Engineer: The target is the ribosomal subunit interface protein from Sneathia: MNVIVSGQHLKLTDALREYAIMKCKKVLKYCNNITEVKVMLSVEKTKSEGAVHHASATIYVAGKTINVECKDKSLYSAIDAMLDIMVRQVTKYKEIKNKK

The starting binder is a nanobody: EVQLLESGGGLVQPGGSLRLSCAASGRTFSDYDTAWFRQAPGKERELVSEIIDKTSTKYADSVKGRFTISRDNSKNTLYLQMNSLKPEDTAVYYCNALYTVNGWVTAYWGQGTLVTVSS

The predicted pose of the binder on its target:
Amino acid sequence: MNVIVSGQHLKLTDALREYAIMKCKKVLKYCNNITEVKVMLSVEKTKSEGAVHHASATIYVAGKTINVECKDKSLYSAIDAMLDIMVRQVTKYKEIKNKK
Amino acid sequence: EVQLLESGGGLVQPGGSLRLSCAASGRTFSDYDTAWFRQAPGKERELVSEIIDKTSTKYADSVKGRFTISRDNSKNTLYLQMNSLKPEDTAVYYCNALYTVNGWVTAYWGQGTLVTVSS
């Protein structure tokens, strides 16, 4: 499984990249036919909340894609939330495929 | 667009009960996958219970038989009934809803409600 991490409007440190990669690799426990995960991390300034931290992932599974996104108060928290959503979505995908 | 507001947290003795509520505004819960998560001090956020595909419920092993997730679509409210509470249930509890549009799954979170189980 290949994990690609990109950043927009932020400094993508080695620590942040490694954290995202580590979290995304945990998804393999739930679905072993994932070929690639593309992660985008970004920060957006808003009028009401200041900085909003965004994490999104595209998961490539058996020629299909699963796309998730979330926002949180920090990039680390956004990555954690992204992982939770990724796990729920790949589990749902596997249950649909095994529905017999 | 979607705003989630949790309530019902508080201090309770071991063995006690609490009922958490999560009111949604902006959109109805009826077609969303919804869940309760919790995060204890110094621990990662964990899934406690969820409702998927409108009626399918799941529970973490640590809460099975003690917690019940439910949803009242007429009040647009998600509930977590917590019985036989233990000190290890102490955490901030978060409401979560997943909305899917054009193949993208967007997560919405509440701000959390604190549950403390202590004698």

How does it sit on the target?

Analyst: Every structure and binding effect here is computed, not measured. Numbering runs sequentially along each chain, with no antibody scheme.

The binder's CDR3 lies along a target strand. Its Val105 and Ala107 form backbone hydrogen bonds with target Glu69, and Val105 also pairs with target Asn67. Binder Trp104 covers target Ser56, Asn67, Val68 and Glu69.

On a neighbouring helix, target Arg88 is surrounded by binder Phe37, Glu50, Asn96 and Leu98. Further salt bridges join binder Asp33 and Asp53 to target Lys92, binder Lys58 to target Glu95, and binder Glu44 to target Lys26.

Engineer: Call the best design so far the template. What does I52G/D53N do to it?

Analyst: Predicted binding is about unchanged. In CDR2, binder position 52 has no lasting contact either way, while neutral Asn53 gives up the salt bridge to target Lys92. That bridge may be dispensable, unless the replacements offset each other. The template stays.

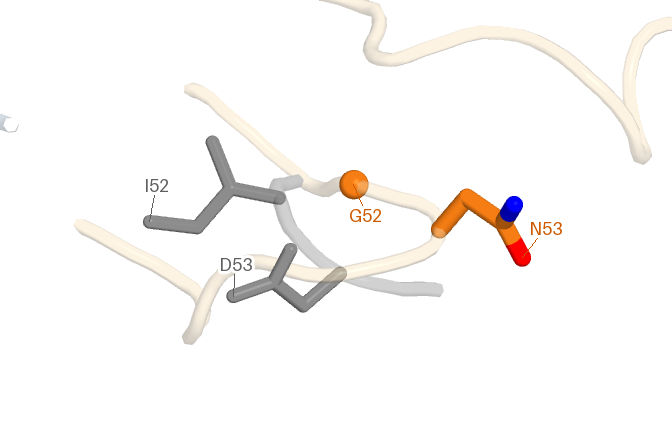
I52G/D53N with the old binder laid onto the new pose, old side chains gray and new ones orange; target residues, blue in close-ups, are too distant to appear. Throughout, dashed lines are the polar contacts of just the one model drawn; the description keeps to bonds found in a majority of the models.

Engineer: What about D33N/G103F?

Analyst: It comes out far behind in the prediction, with no reliable placement on the target. In CDR1, Asp33 loses the charge that pairs with target Lys92. In CDR3, Gly103, which only grazes target Asn67, becomes bulky and less flexible. Either could be responsible.

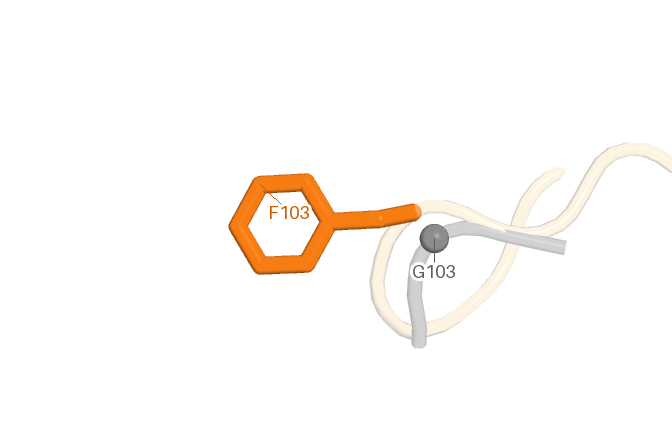
G103F, with no target residue near enough to draw.

Engineer: And A35L/L98I/V105P?

Analyst: This variant is predicted to impair binding greatly, and its pose is uncertain. Proline lacks the backbone NH that binder Val105 can offer the target strand, making it a plausible culprit. But the variant also reshapes binder Leu98, which rests against target Ile85 and Arg88, and enlarges binder Ala35 beside that arginine.

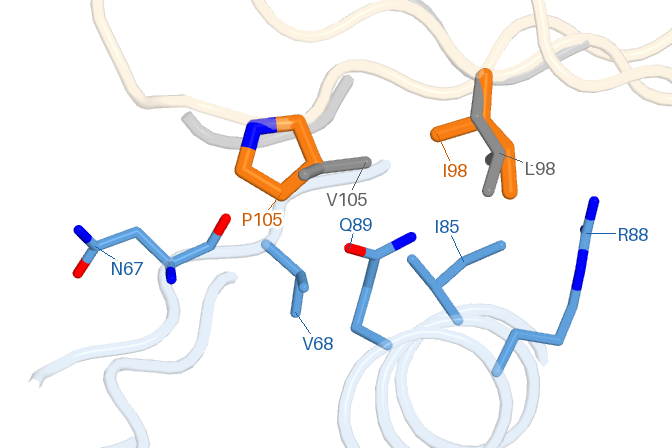
V105P and L98I laid onto the earlier design's pose, with target Asn67, Val68, Ile85, Arg88 and Gln89.

Engineer: How does I52F/A107G fare?

Analyst: It comes out ahead in the prediction and becomes the template. Binder Gly107 keeps the backbone bond to target Glu69 but gives up alanine's contact with target Ile85. Binder Phe52, like the isoleucine before it, makes no persistent contact. The contacts do not explain the gain, and neither replacement can take sole credit.

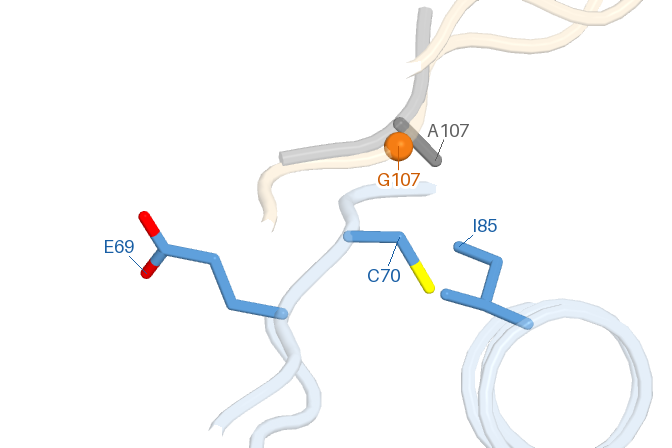
A107G beside target Glu69, Cys70 and Ile85.

Engineer: What happens with L98F alone?

Analyst: Predicted binding is severely impaired, and no dependable pose emerges. Binder Leu98 fits against target Ile85 and Arg88. Phenylalanine is hydrophobic too, so the likely problem is a larger, rigid ring in a space suited to leucine.

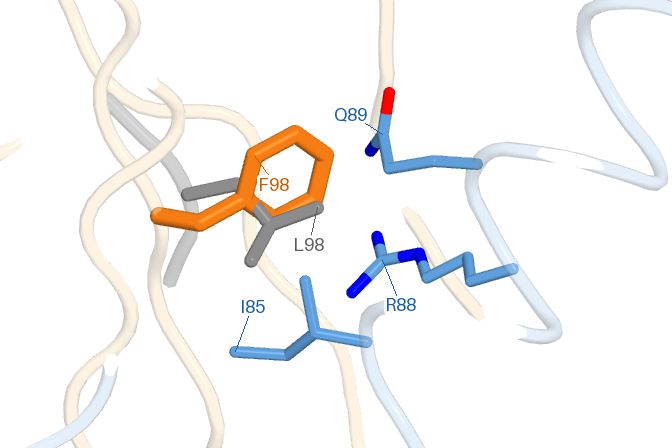
L98F with target Ile85, Arg88 and Gln89.

Engineer: And E50L/W104H?

Analyst: The prediction puts it far behind, without a trustworthy pose. Leucine cannot form binder Glu50's salt bridge to target Arg88, and histidine offers less surface than binder Trp104 for covering the target strands. Two parts of the interface change together, so their costs cannot be separated.

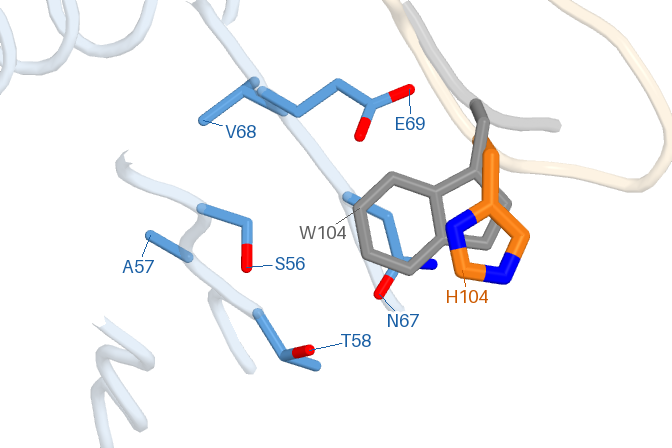
W104H with target Ser56, Ala57, Thr58, Asn67, Val68 and Glu69.

Engineer: What does F52I/S56N/G107A give?

Analyst: It is predicted to impair binding. Binder Ala107 regains its contact with target Ile85 and keeps the backbone bond, while binder positions 52 and 56 hold no regular contact before or after. The result fits a preference for the Phe52 and Gly107 pair, though S56N may contribute. An added contact does not guarantee a better design.

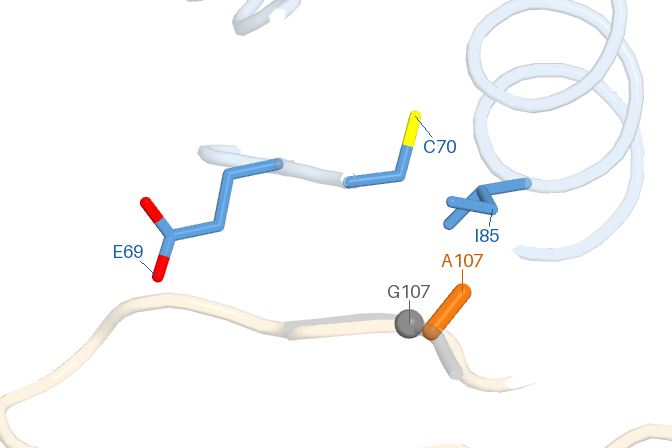
G107A beside target Glu69, Cys70 and Ile85.

Engineer: How about V105T/T106H/G107H?

Analyst: That lands far behind in the prediction, and the binder cannot be placed with confidence. All three template residues hydrogen-bond to target Glu69, with Val105 and Gly107 pairing backbone to backbone. Two bulky histidines may crowd this stretch of CDR3 and prevent the pairing.

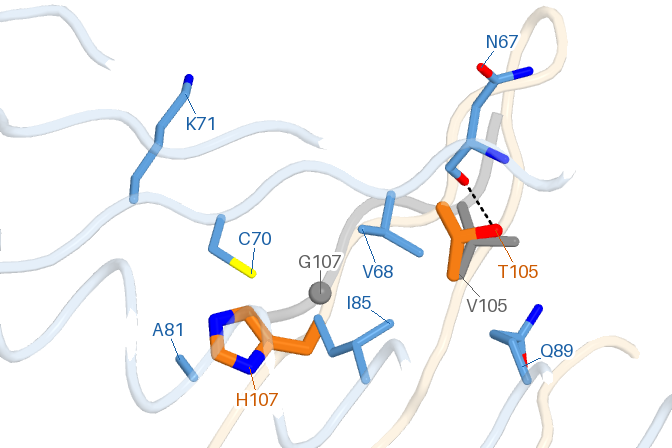
V105T and G107H with nearby target residues, including Asn67, Val68, Cys70, Ile85 and Gln89.

Engineer: And D31T/T34M/Y99D?

Analyst: It is predicted to improve binding, and all three replacements enter the template. Binder positions 31 in CDR1 and 99 in CDR3 have no sustained target contact in either form, and Met34 only brushes target Arg88, as threonine does. The contacts leave the gain unexplained; an effect on the binder's own loops is possible.

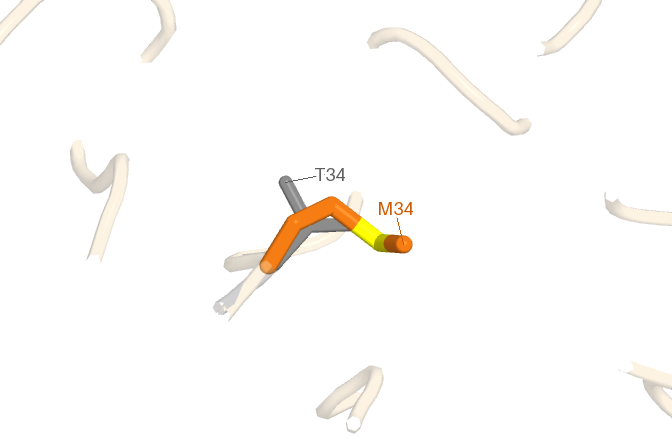
T34M, with no target residue close enough to show.

Engineer: What does T55G do?

Analyst: It comes out far ahead in the prediction and is carried forward. Neither threonine nor glycine at this CDR2 position holds on to the target. Elsewhere, however, binder Met34 gains a backbone hydrogen bond to target Arg88, and binder Glu50 now lies against that arginine as well as pairing with its charge. Glycine allows backbone shapes that threonine resists, so it may let the loop relax and the binder settle around the arginine.

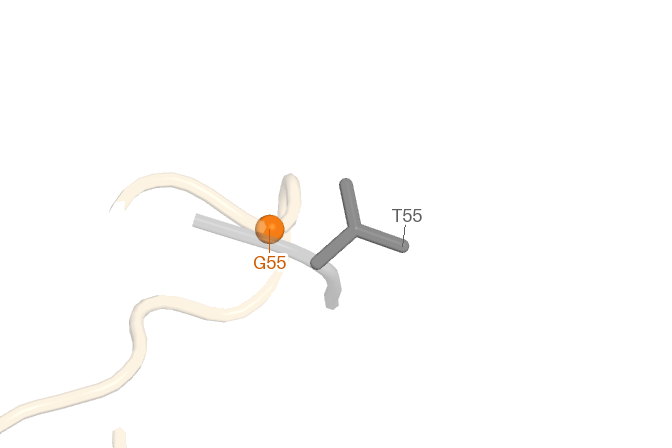
T55G, with no target residue within drawing range.

Engineer: What about F29I/S56T/V105T?

Analyst: It is roughly level in the prediction, so the template stays. Binder Thr105 preserves the backbone pairing and the contact with target Gln89, adding a hydrogen bond to that glutamine while losing valine's contact with target Val68. Binder Gly103 gains a backbone bond to target Asn67, and binder positions 29 and 56 remain unengaged. The polar gains may balance the lost hydrophobic contact.

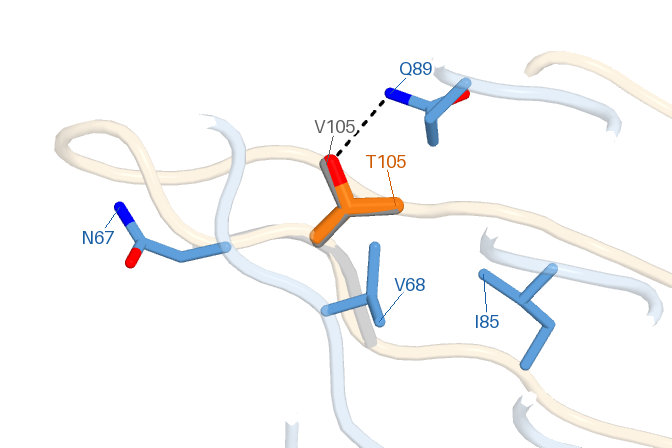
V105T with target Asn67, Val68, Ile85 and Gln89.

Engineer: And A35L by itself?

Analyst: This one falls behind in the prediction. Binder Leu35 presses against target Arg88, which alanine hardly reaches. But binder Asp33 switches its salt bridge from target Lys92 to Arg88, binder Met34 loses its backbone bond, and binder Phe37 loses contact with target Asp84. The extra bulk seems to disturb an arrangement that already fits.

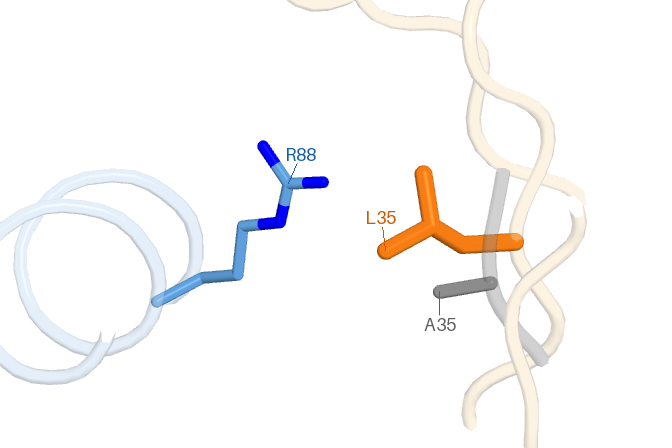
A35L beside target Arg88.

Engineer: How does M34T/K58N compare?

Analyst: It is predicted to impair binding sharply. Binder Thr34 retains the backbone bond to target Arg88, but Asn58 loses lysine's salt bridge to target Glu95, and binder Phe37 comes away from the arginine. The missing charge pair is a plausible cause, although losing methionine could matter too.

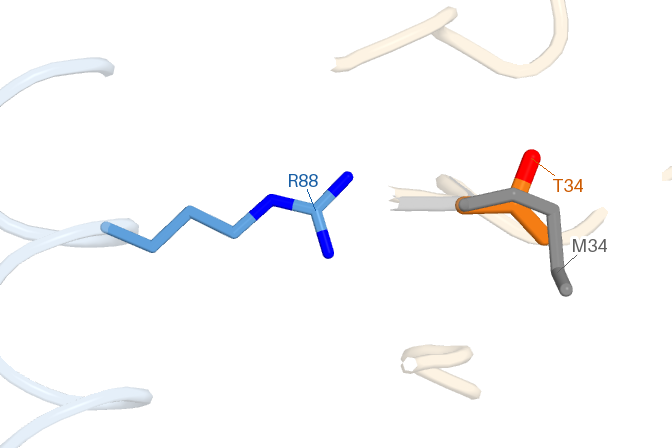
M34T beside target Arg88.

Engineer: What about V101A?

Analyst: It comes out behind in the prediction. Neither side chain at this CDR3 position has a stable target contact, so the interface offers no explanation. Valine may help support the loop's shape.

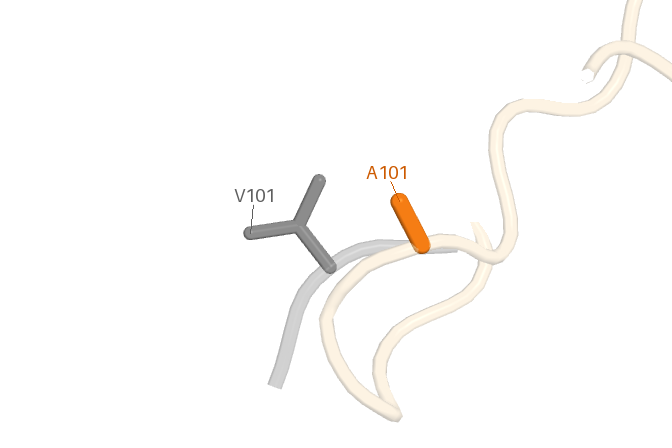
V101A, with no target residue near enough to appear.

Engineer: And A35R/L98F?

Analyst: Predicted binding is heavily impaired, with no credible pose. Binder Phe98 again replaces the leucine against target Ile85 and Arg88, a change with a similar outcome alone in an earlier template. Binder Arg35 adds bulk and positive charge beside the target arginine, which looks unfavorable, but its share is unknown.

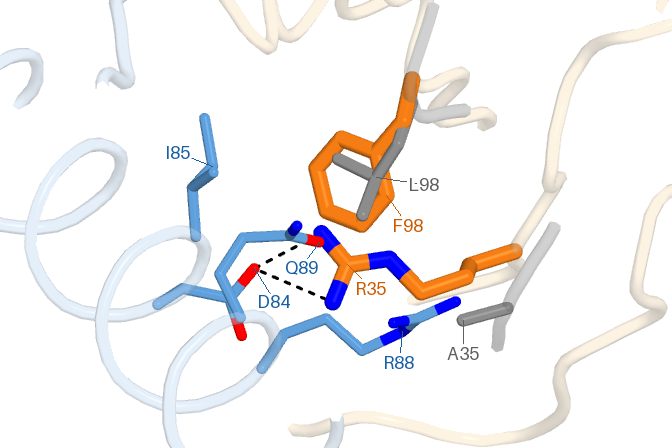
A35R/L98F with target Asp84, Ile85, Arg88 and Gln89.

Engineer: What does N96E do?

Analyst: The prediction places it far behind. At the base of CDR3, Asn96's hydrogen bond to target Arg88 becomes a salt bridge. Meanwhile, binder Met34 loses its backbone bond to that arginine, and binder Trp109 loses contact with target Asp84. Since binder Glu50 already supplies a countercharge, a longer, charged side chain here may disrupt more than it adds.

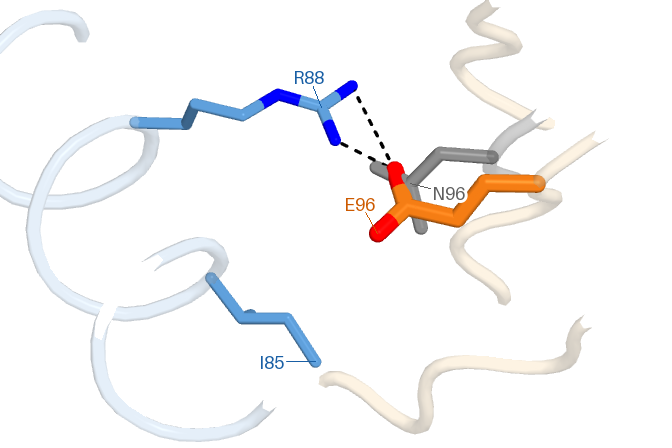
N96E with target Ile85 and Arg88.

Engineer: How about W104D/V105T?

Analyst: It is predicted to impair binding. Binder Asp104 trades tryptophan's broad coverage of the target strands for a hydrogen bond to target Asn67. Binder Thr105 again keeps the backbone pairing, bonds to target Gln89 and leaves target Val68. Because V105T also occurs in a variant that comes out level, the lost aromatic surface is the likelier cause.

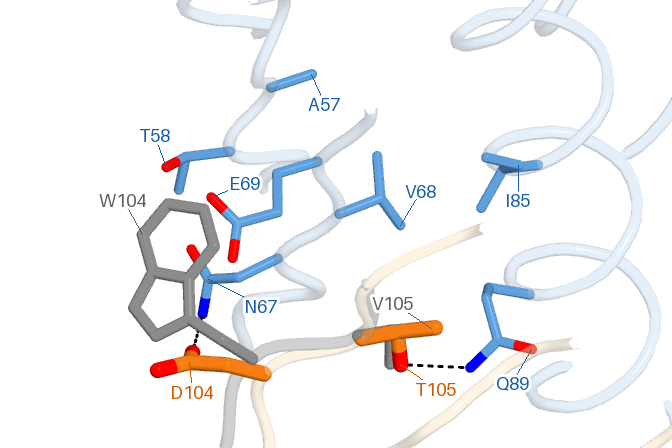
W104D/V105T with target residues including Asn67, Val68, Glu69 and Gln89.

Engineer: And M34T/F52I?

Analyst: It comes out far behind in the prediction. Binder position 34 loses its backbone bond to target Arg88, and both Thr34 and Ile52 merely skim that residue. Binder Asp53 regains a salt bridge to target Lys92, apparently too little to compensate. Met34 and Phe52 may help shape the binder's surface, though neither is changed alone.

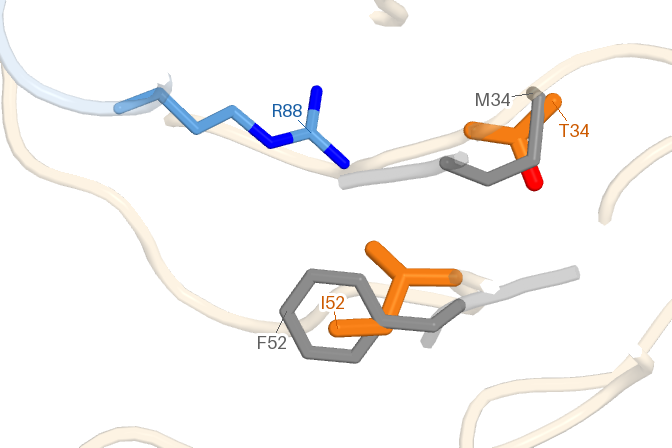
M34T/F52I beside target Arg88.

Engineer: Which design is best overall?

Analyst: The template carrying D31T/T34M/I52F/T55G/Y99D/A107G, which comes out far ahead of the start in the prediction and has a confidently modelled interface: EVQLLESGGGLVQPGGSLRLSCAASGRTFSTYDMAWFRQAPGKERELVSEIFDKGSTKYADSVKGRFTISRDNSKNTLYLQMNSLKPEDTAVYYCNALDTVNGWVTGYWGQGTLVTVSS

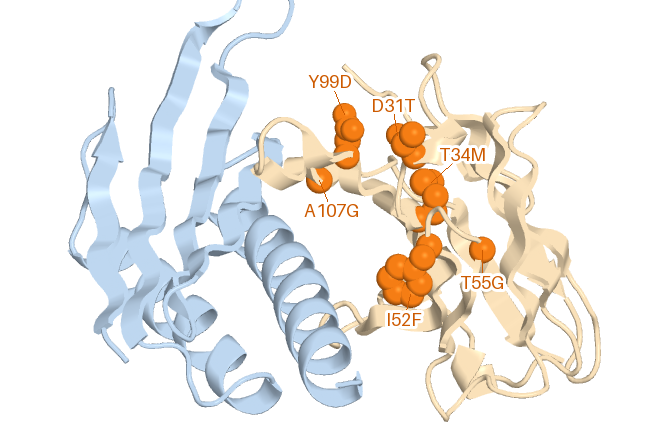
The whole final complex, with the target pale blue, the binder pale orange and side chains that differ from the start as orange spheres.

Engineer: What does this target want from a binder?

Analyst: The predictions favor a close fit around target Arg88. The binder supplies acidic Glu50, small neutral Asn96, aromatic Phe37, aliphatic Leu98 and the backbone of Met34, with little bulk at position 35.

They also favor a CDR3 whose backbone pairs with target Asn67 and Glu69. On the binder, that goes with a large aromatic at 104, valine or perhaps threonine at 105, threonine at 106 and a small residue at 107.

Around these patches, binder Asp33, Glu44, Arg45 and Lys58 complement the charges of target Lys92, Lys26, Asp84 and Glu95 respectively, and binder Trp109 covers target Ala81 and Asp84. Away from direct contact, the predictions favor binder Gly55 most clearly, along with Val101. Support for the methionine at 34 and phenylalanine at 52 comes only from combined replacements.

They argue against leucine at binder position 35, glutamate at 96 and phenylalanine at 98. Less directly, they discourage proline or histidines in the paired CDR3 stretch, shrinking Trp104, and removing the binder's charges at 33, 50 or 58.